A nanobody against the helical surface of FliT

The site on the flagellar protein FliT from Psychrosphaera posed a problem of mixed chemistry. Its helices carried hydrophobic side chains among lysines and acidic residues, so a binder had to cover nonpolar surface while leaving the charges solvated or paired. All structures and binding effects described here were computed, and none was measured.

The target sequence was: MATFLATIKSDFDTALKSKDVEQLESVLNRFDESCKTEIESEADILKKEVLIKQCITLHKQIEADLLKARHEIREQIHSAKTNGKKINKYLNV

The starting nanobody was: QVQLVETGGGLVQPGGSLRLSCTASGFTSNIKLATWYRQAPGKQRELVAVIIIFINLKNYTDSVRGRFTISRDNTKNMVYLQMNSLKPEDTAVYYCNVYGNTSWGQGTQVTVSS

Folding the sequences together gives this model.
């Protein structure tokens, strides 16, 4: 797994364990933007395909973890400055 | 279990437009990634366009950038390739695919000739 993805996974797990919705929103935005940037900048077609697969795999893991935790963080989502916009986008699949 | 059907190919003059469609029958979840490839006679299959839904990323091979647009209709499990300003070098059989599928469809022939 690419180094930036390992960092994203670690930060996501930390934010989810602490039920910190503001931090979750930040990590999810960074995940989406980093995947886009890294994929767009990769010139090697074979390496690009591997990177895309890794991004999608982590995306699926994050979706699953949010679904499992959604009831535990419901109140924090409602009180968050973002109202959980990014989190709710991940849950709406 | 996924079957891919490409449609919308045909014969068109240079500068013309075509819209290709890809239907993924048997696919029960939302499409997360879709690709278009093409293969001209005697050449290797080459990537043309990719769409990655969750990051809203569309990427294209250099020869089609600015002329082709990949898109999808999530409600119908459909993927499209809008092809504008077509050139003779775009002549090929076009194939789509979706993430997780290892089978190819029959493709759709695009011929650009005066």
């Amino acid at each position: 797994m690419a180094t930036f993805l390992a960092t994203i996974k670690s930060d996501f797990d930390t934010a989810l364990k602490s039920k910190d919705v503001e931090q979750l929103e930040s990590v999810l935005n960074r995940f989406d933007e980093s995947c886009k940037t890294e994929i767009e900048s990769e010139a090697d077609i074979l390496k690009k395909e591997v990177l895309i697969k890794q991004c999608i795999t982590l995306h699926k893991q994050i979706e699953a973890d949010l679904l499992k935790a959604r009831h535990e963080i419901r109140e924090q989502i409602h009180s968050a400055k973002t109202n959980g916009k990014k989190i709710n986008k991940y849950l709406n699949v | 279990q996924v079957q891919l059907v490409e449609t919308g190919g045909g014969l068109v003059q240079p500068g013309g437009s075509l819209r290709l469609s890809c239907t993924a029958s048997g696919f029960t979840s939302n499409i997360k990634l879709a690709t278009w490839y093409r293969q001209a006679p005697g050449k290797q299959r080459e990537l043309v366009a990719v769409i990655i839904i969750f990051i809203n990323l569309k990427n294209y091979t250099d020869s089609v950038r600015g002329r082709f647009t990949i898109s999808r209709d999530n409600t119908k499990n459909m993927v499209y390739l809008q092809m504008n300003s077509l050139k003779p070098e775009d002549t090929a059989v076009y194939y789509c695919n979706v993430y997780g599928n290892t089978s190819w469809g029959q493709g759709t022939q695009v011929t650009v000739s005066s």

Numbering ran sequentially along each chain, without an antibody scheme. At the start, the binder's CDR2 laid I52, F54, I55 and L57 against the target helices. Binder L33 in CDR1 and Y99 in CDR3 both met target I56, and binder K32 formed a salt bridge with target E63.

The first variant, A34->M/I52->V, increased predicted affinity. Binder position 34, in CDR1, had no stable contact with FliT before or after, while the smaller valine in CDR2 still rested on target I52. Nearby, binder K32 gained contact with target I56, and binder F54 with target D32. The loops may have settled differently, but neither replacement could be credited alone. Both were carried forward.

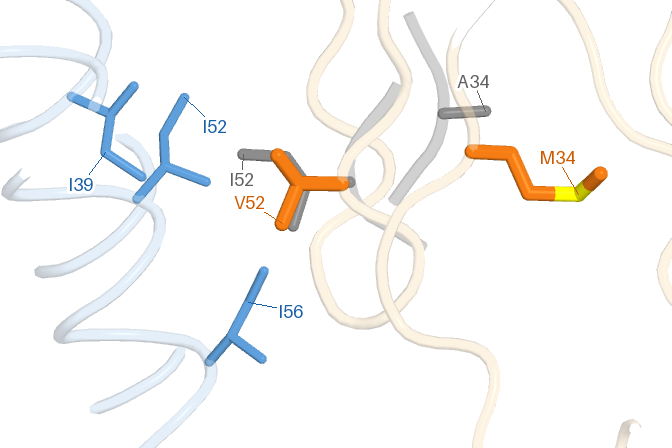
A34->M/I52->V is shown with target I39, I52 and I56, with old side chains gray, new ones orange and target residues blue. These views use one predicted model apiece and draw its polar contacts as dashes; some don't hold up in repeat predictions, and the text doesn't count them.

With K32->G, computed binding stayed about the same. The CDR1 lysine had lain along target I56, H59 and K60 and paired with E63, whereas glycine only grazed I56. Those interactions apparently brought little net benefit, perhaps because an exposed salt bridge competes with water. The lysine was retained.

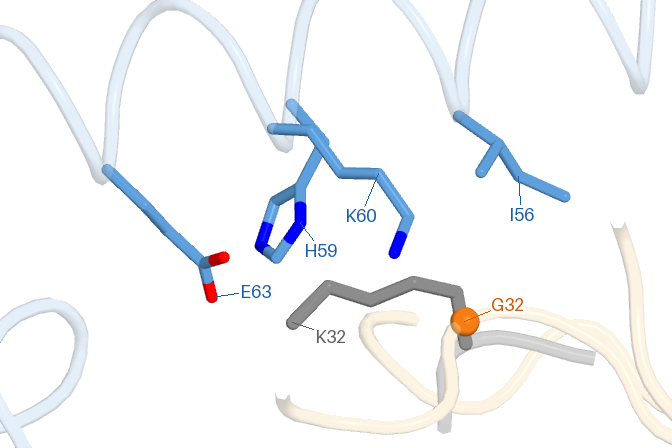
K32->G is shown with target I56, H59, K60 and E63.

Predicted affinity decreased with L57->V/Y99->I. In CDR2, valine kept the leucine's contacts with target K36, I39 and E40. In CDR3, tyrosine had leaned on target K53, but isoleucine only brushed target I56. Binder N59 gained target K48, while binder L33 lost target I52 and binder F54 lost target D32 and C35. The smaller, beta-branched side chains may have shifted the fit, and neither was kept.

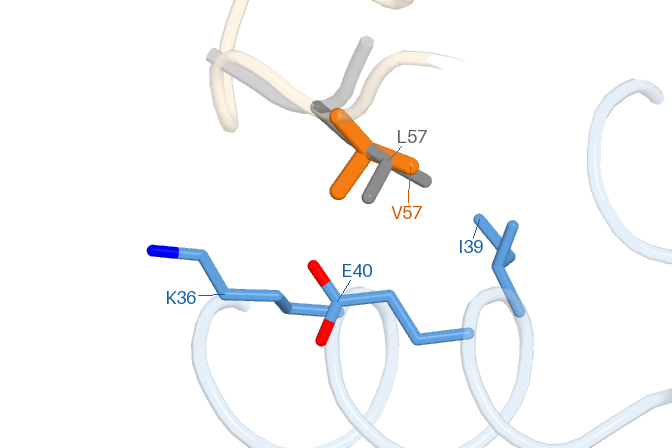
L57->V is shown with target K36, I39 and E40.

F54->L sent computed binding sharply down. The CDR2 phenylalanine had sat among target F31, D32, C35 and H59, and with leucine the binder could not be placed reliably. Since leucine is also nonpolar, the ring's size and flat shape probably mattered. Phenylalanine stayed.

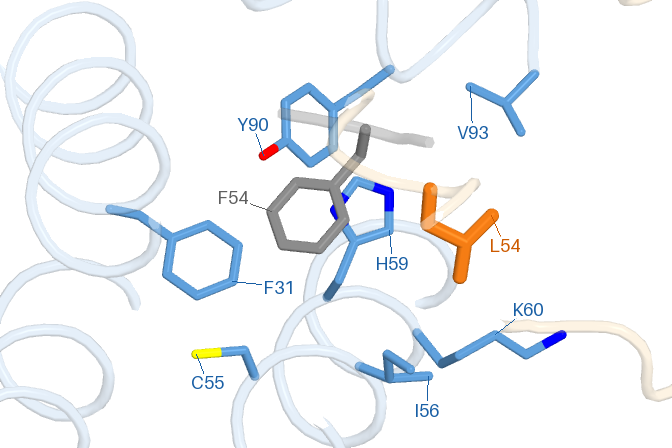
F54->L is shown with target residues including F31, C55, I56 and H59.

I55->L raised predicted affinity. Leucine kept this CDR2 position against target D32, C35 and K36 and added a backbone hydrogen bond to K36. Binder L47 and N59 reached target I45 and K48, respectively, although binder F54 lost target C35 and binder R65 approached the like charge of target K48. Moving the side chain's branch away from the backbone may have let the loop sit closer. This became the best design so far.

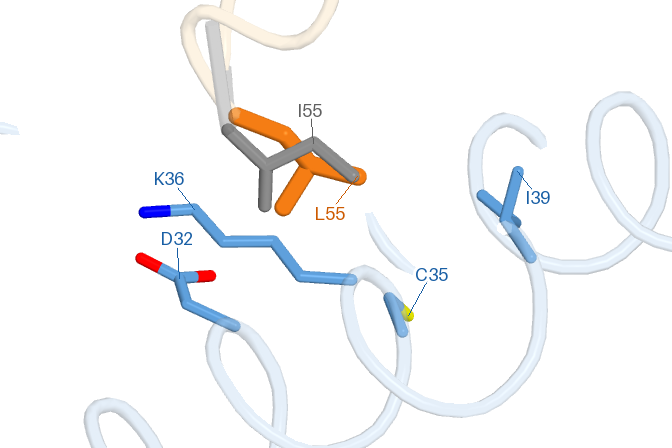
I55->L is shown with target D32, C35, K36 and I39.

Computed binding went down with Y99->W. The CDR3 tyrosine had touched target K53 and I56, and tryptophan held only I56. Binder L47 also left target I45 and E49, and binder N59 lost a hydrogen bond to target K48. In this setting the larger ring seemed to disturb distant parts of the interface, and it was set aside.

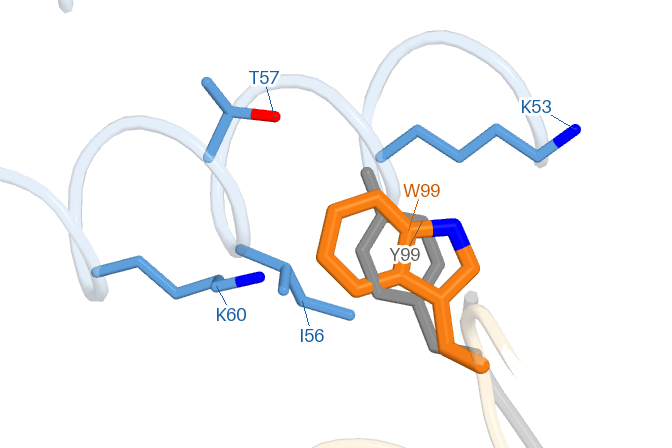
Y99->W is shown with target K53, I56, T57 and K60.

The pair L55->N/L57->F greatly decreased predicted affinity. Binder L55 had covered target D32, C35 and K36, and binder L57 had covered target I39 and E40, but the variant had no dependable bound structure. Added polarity at the first position, added bulk at the second, or both could have been responsible. The leucines remained.

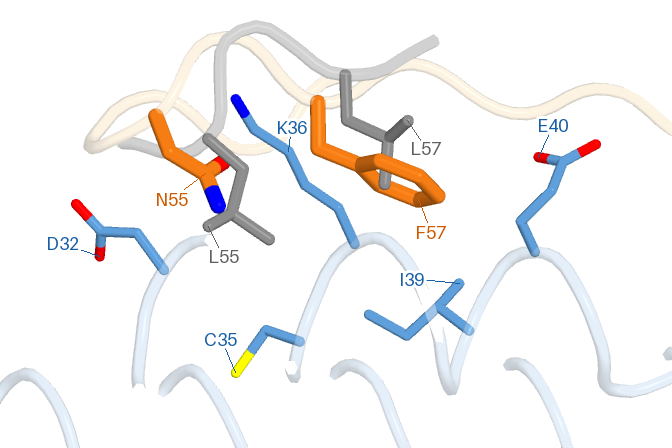
L55->N/L57->F is shown with target D32, C35, K36, I39 and E40.

With I53->T, computed binding went up. Neither side chain at this CDR2 position made lasting contact with FliT, so the contacts did not explain the gain. Threonine is smaller and more polar, and may have suited the loop or its exposure to water. It was carried forward.

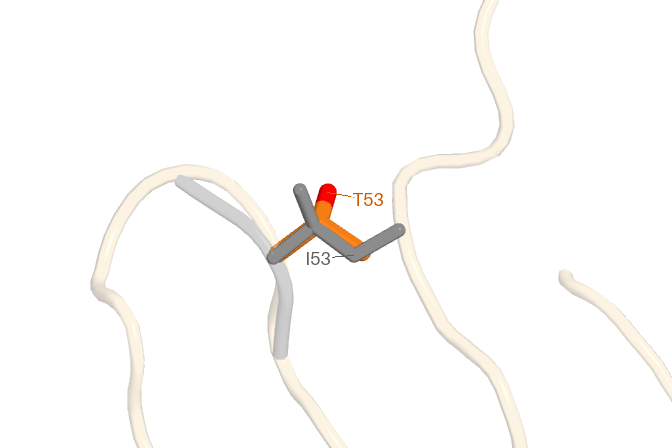
I53->T is shown with no target residue near enough to be drawn.

L33->V/F54->Y caused a large decrease in predicted affinity. Valine in CDR1 still met target I52 and I56, but tyrosine in CDR2 lost target F31 and C55 while keeping I56 and H59. Binder L55 lost its hold on target K36, and binder N59 its packing against target K48. New contacts from binder Y99 to target T57 and K60 did not compensate. The lost ring contacts suggested a poorly accommodated hydroxyl, although the pair left the cause uncertain. Both replacements were dropped.

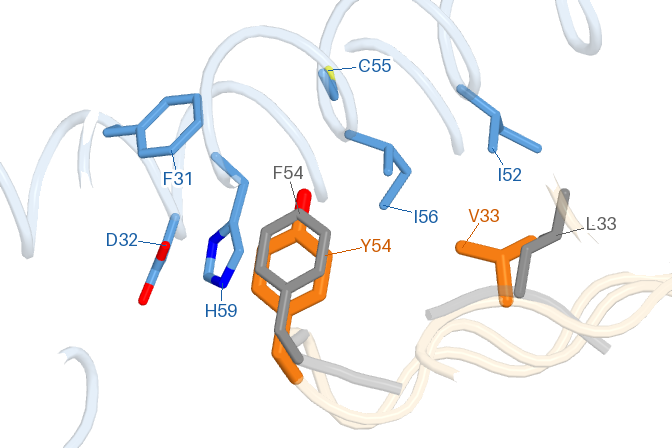
L33->V/F54->Y is shown with target F31, D32, I52, C55, I56 and H59.

For K32->P/Y99->W, predicted affinity increased. Proline kept contact with target I56 but gave up H59, K60 and the salt bridge to E63. Tryptophan spanned target K53 and I56, where tyrosine in the best design so far had met only I56, and binder V52 also reached target I56. Tryptophan alone had been unfavorable, so a stiffer CDR1 may have helped accommodate it. However, proline was not tested alone, and the binder had meanwhile acquired T53. Both replacements were kept.

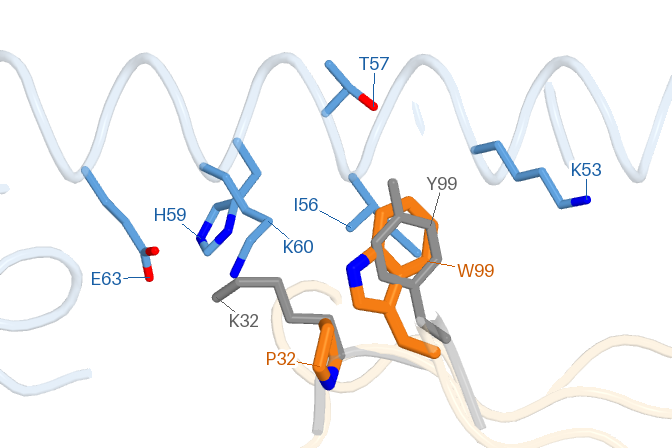
K32->P/Y99->W is shown with target K53, I56, T57, H59, K60 and E63.

Computed binding fell steeply with L57->W. The new CDR2 ring kept the leucine's contacts with target I39 and E40, reached target K48 and I52, and hydrogen bonded to E40. Binder N30 also gained a hydrogen bond to target E63. Yet binder L33, Y37 and L47 lost their respective interactions with target I52, E49 and I45. The bulky ring probably made its own contacts at the expense of the wider fit, and it was not retained.

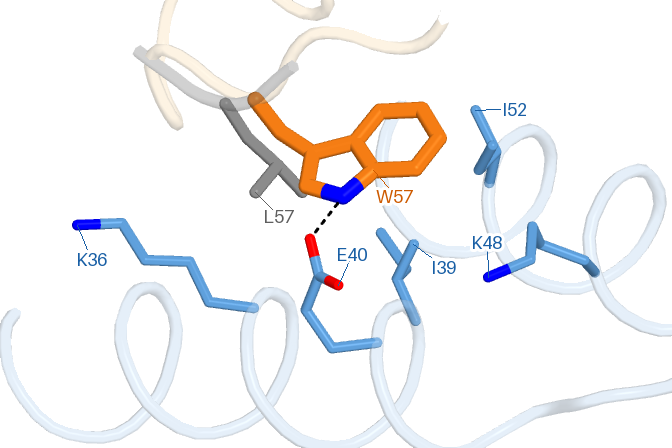
L57->W is shown with target K36, I39, E40, K48 and I52.

F54->Y on its own lowered predicted affinity. Tyrosine hydrogen bonded to the backbone of target C55 and stayed against I56 and H59, but lost the phenylalanine's packing with target F31 and C55. Binder V52 also lost target I56, and binder L55 lost target C35. The hydrogen bond apparently could not repay the lost nonpolar contact, so phenylalanine stayed. The larger fall alongside L33->V hinted that valine had carried its own cost, though the backgrounds differed.

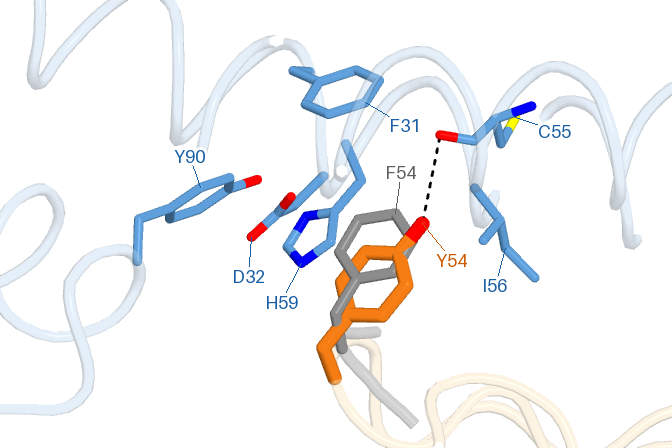
F54->Y is shown with target F31, D32, C55, I56, H59 and Y90.

V50->A/L57->M moved computed binding up. Within CDR2, alanine only skimmed target I52, where valine had been seated, while methionine added target K36 to the leucine's contacts with I39 and E40. In the binder framework, R65 formed a salt bridge with target E40, and T61 took over from L47 against target I45. A flexible, unbranched chain and a smaller neighbor may have eased the fit, but their effects were not separated. Both entered the best design so far.

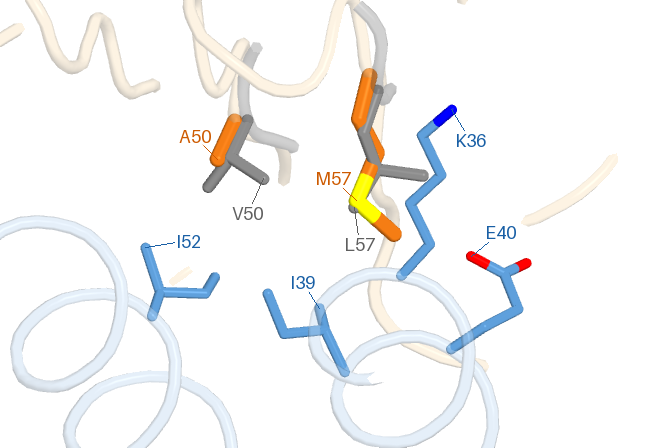
V50->A/L57->M is shown with target K36, I39, E40 and I52.

Predicted affinity dropped greatly with L55->A. Leucine had spread across target D32, C35 and K36, whereas alanine scarcely reached D32. Binder M57 and R65 both lost target E40, although binder L47 regained target I45 and binder F54 regained target C35. A methyl group seemed too small to fill this patch and support the adjacent contacts. Leucine was retained.

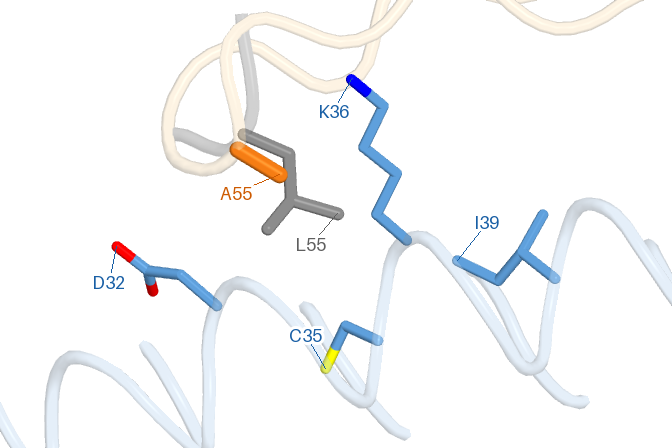
L55->A is shown with target D32, C35, K36 and I39.

With L33->M, computed binding went down. The CDR1 leucine had bridged target I52 and I56, but methionine met only I56. Binder W99 lost target K60, while binder L47 gained target I45. Leucine's forked end probably fitted the neighboring helical turns better, and it stayed.

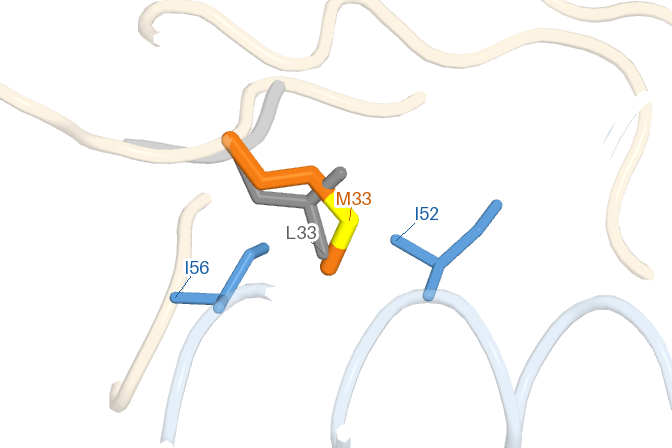
L33->M is shown with target I52 and I56.

F54->E decreased predicted affinity by a wide margin. Glutamate left target F31, D32 and C55, hydrogen bonding to target H59 and pairing with K60 close to the negative charge of E63. Binder L55 moved from target D32, C35 and K36 to I56, while binder P32 and V52 picked up target K60 and I52, respectively. The charge appeared to draw CDR2 out of its nonpolar seat, and the replacement was discarded.

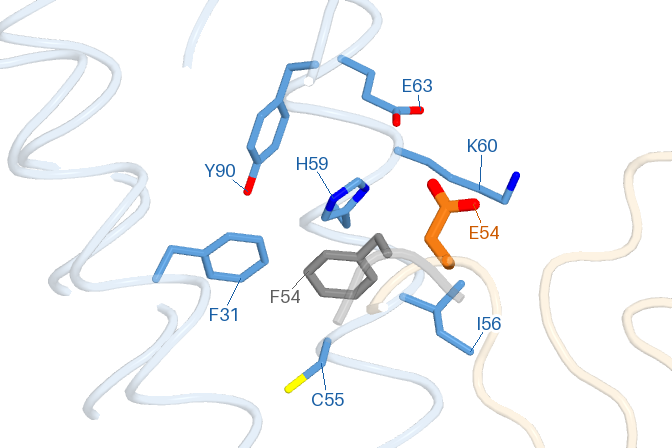
F54->E is shown with target residues including F31, C55, H59, K60 and E63.

The best design overall carried K32->P/A34->M/V50->A/I52->V/I53->T/I55->L/L57->M/Y99->W. Its predicted affinity was far above that of the start, and its interface was modelled with confidence.

Its sequence was: QVQLVETGGGLVQPGGSLRLSCTASGFTSNIPLMTWYRQAPGKQRELVAAIVTFLNMKNYTDSVRGRFTISRDNTKNMVYLQMNSLKPEDTAVYYCNVWGNTSWGQGTQVTVSS

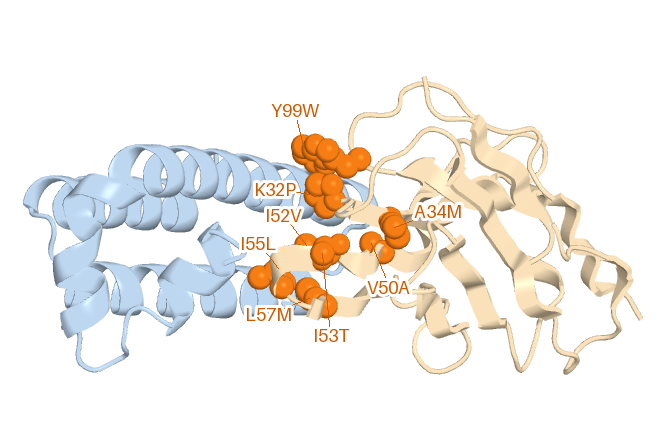
The final complex is shown with the target pale blue, the binder pale orange and side chains that differ from the start as orange spheres.

The predictions favored a closely fitted nonpolar core on the binder: F54 against target F31, C55, I56 and H59, L55 over target D32, C35 and K36, and L33 across target I52 and I56. They also favored flexible M57 along target K36, I39 and E40, introduced with binder A50, and broad W99 along target K53, I56 and K60, introduced with binder P32. Around this core, binder Y37, N59 and R65 supplied polar partners for target E49, K48 and E40, while the salt bridge to target E63 appeared dispensable. On the binder, the predictions disfavored leucine, tyrosine or glutamate at 54, alanine at 55, tryptophan at 57 and methionine at 33. New hydrogen bonds and salt bridges did not raise computed binding when they came at the expense of the core's packing.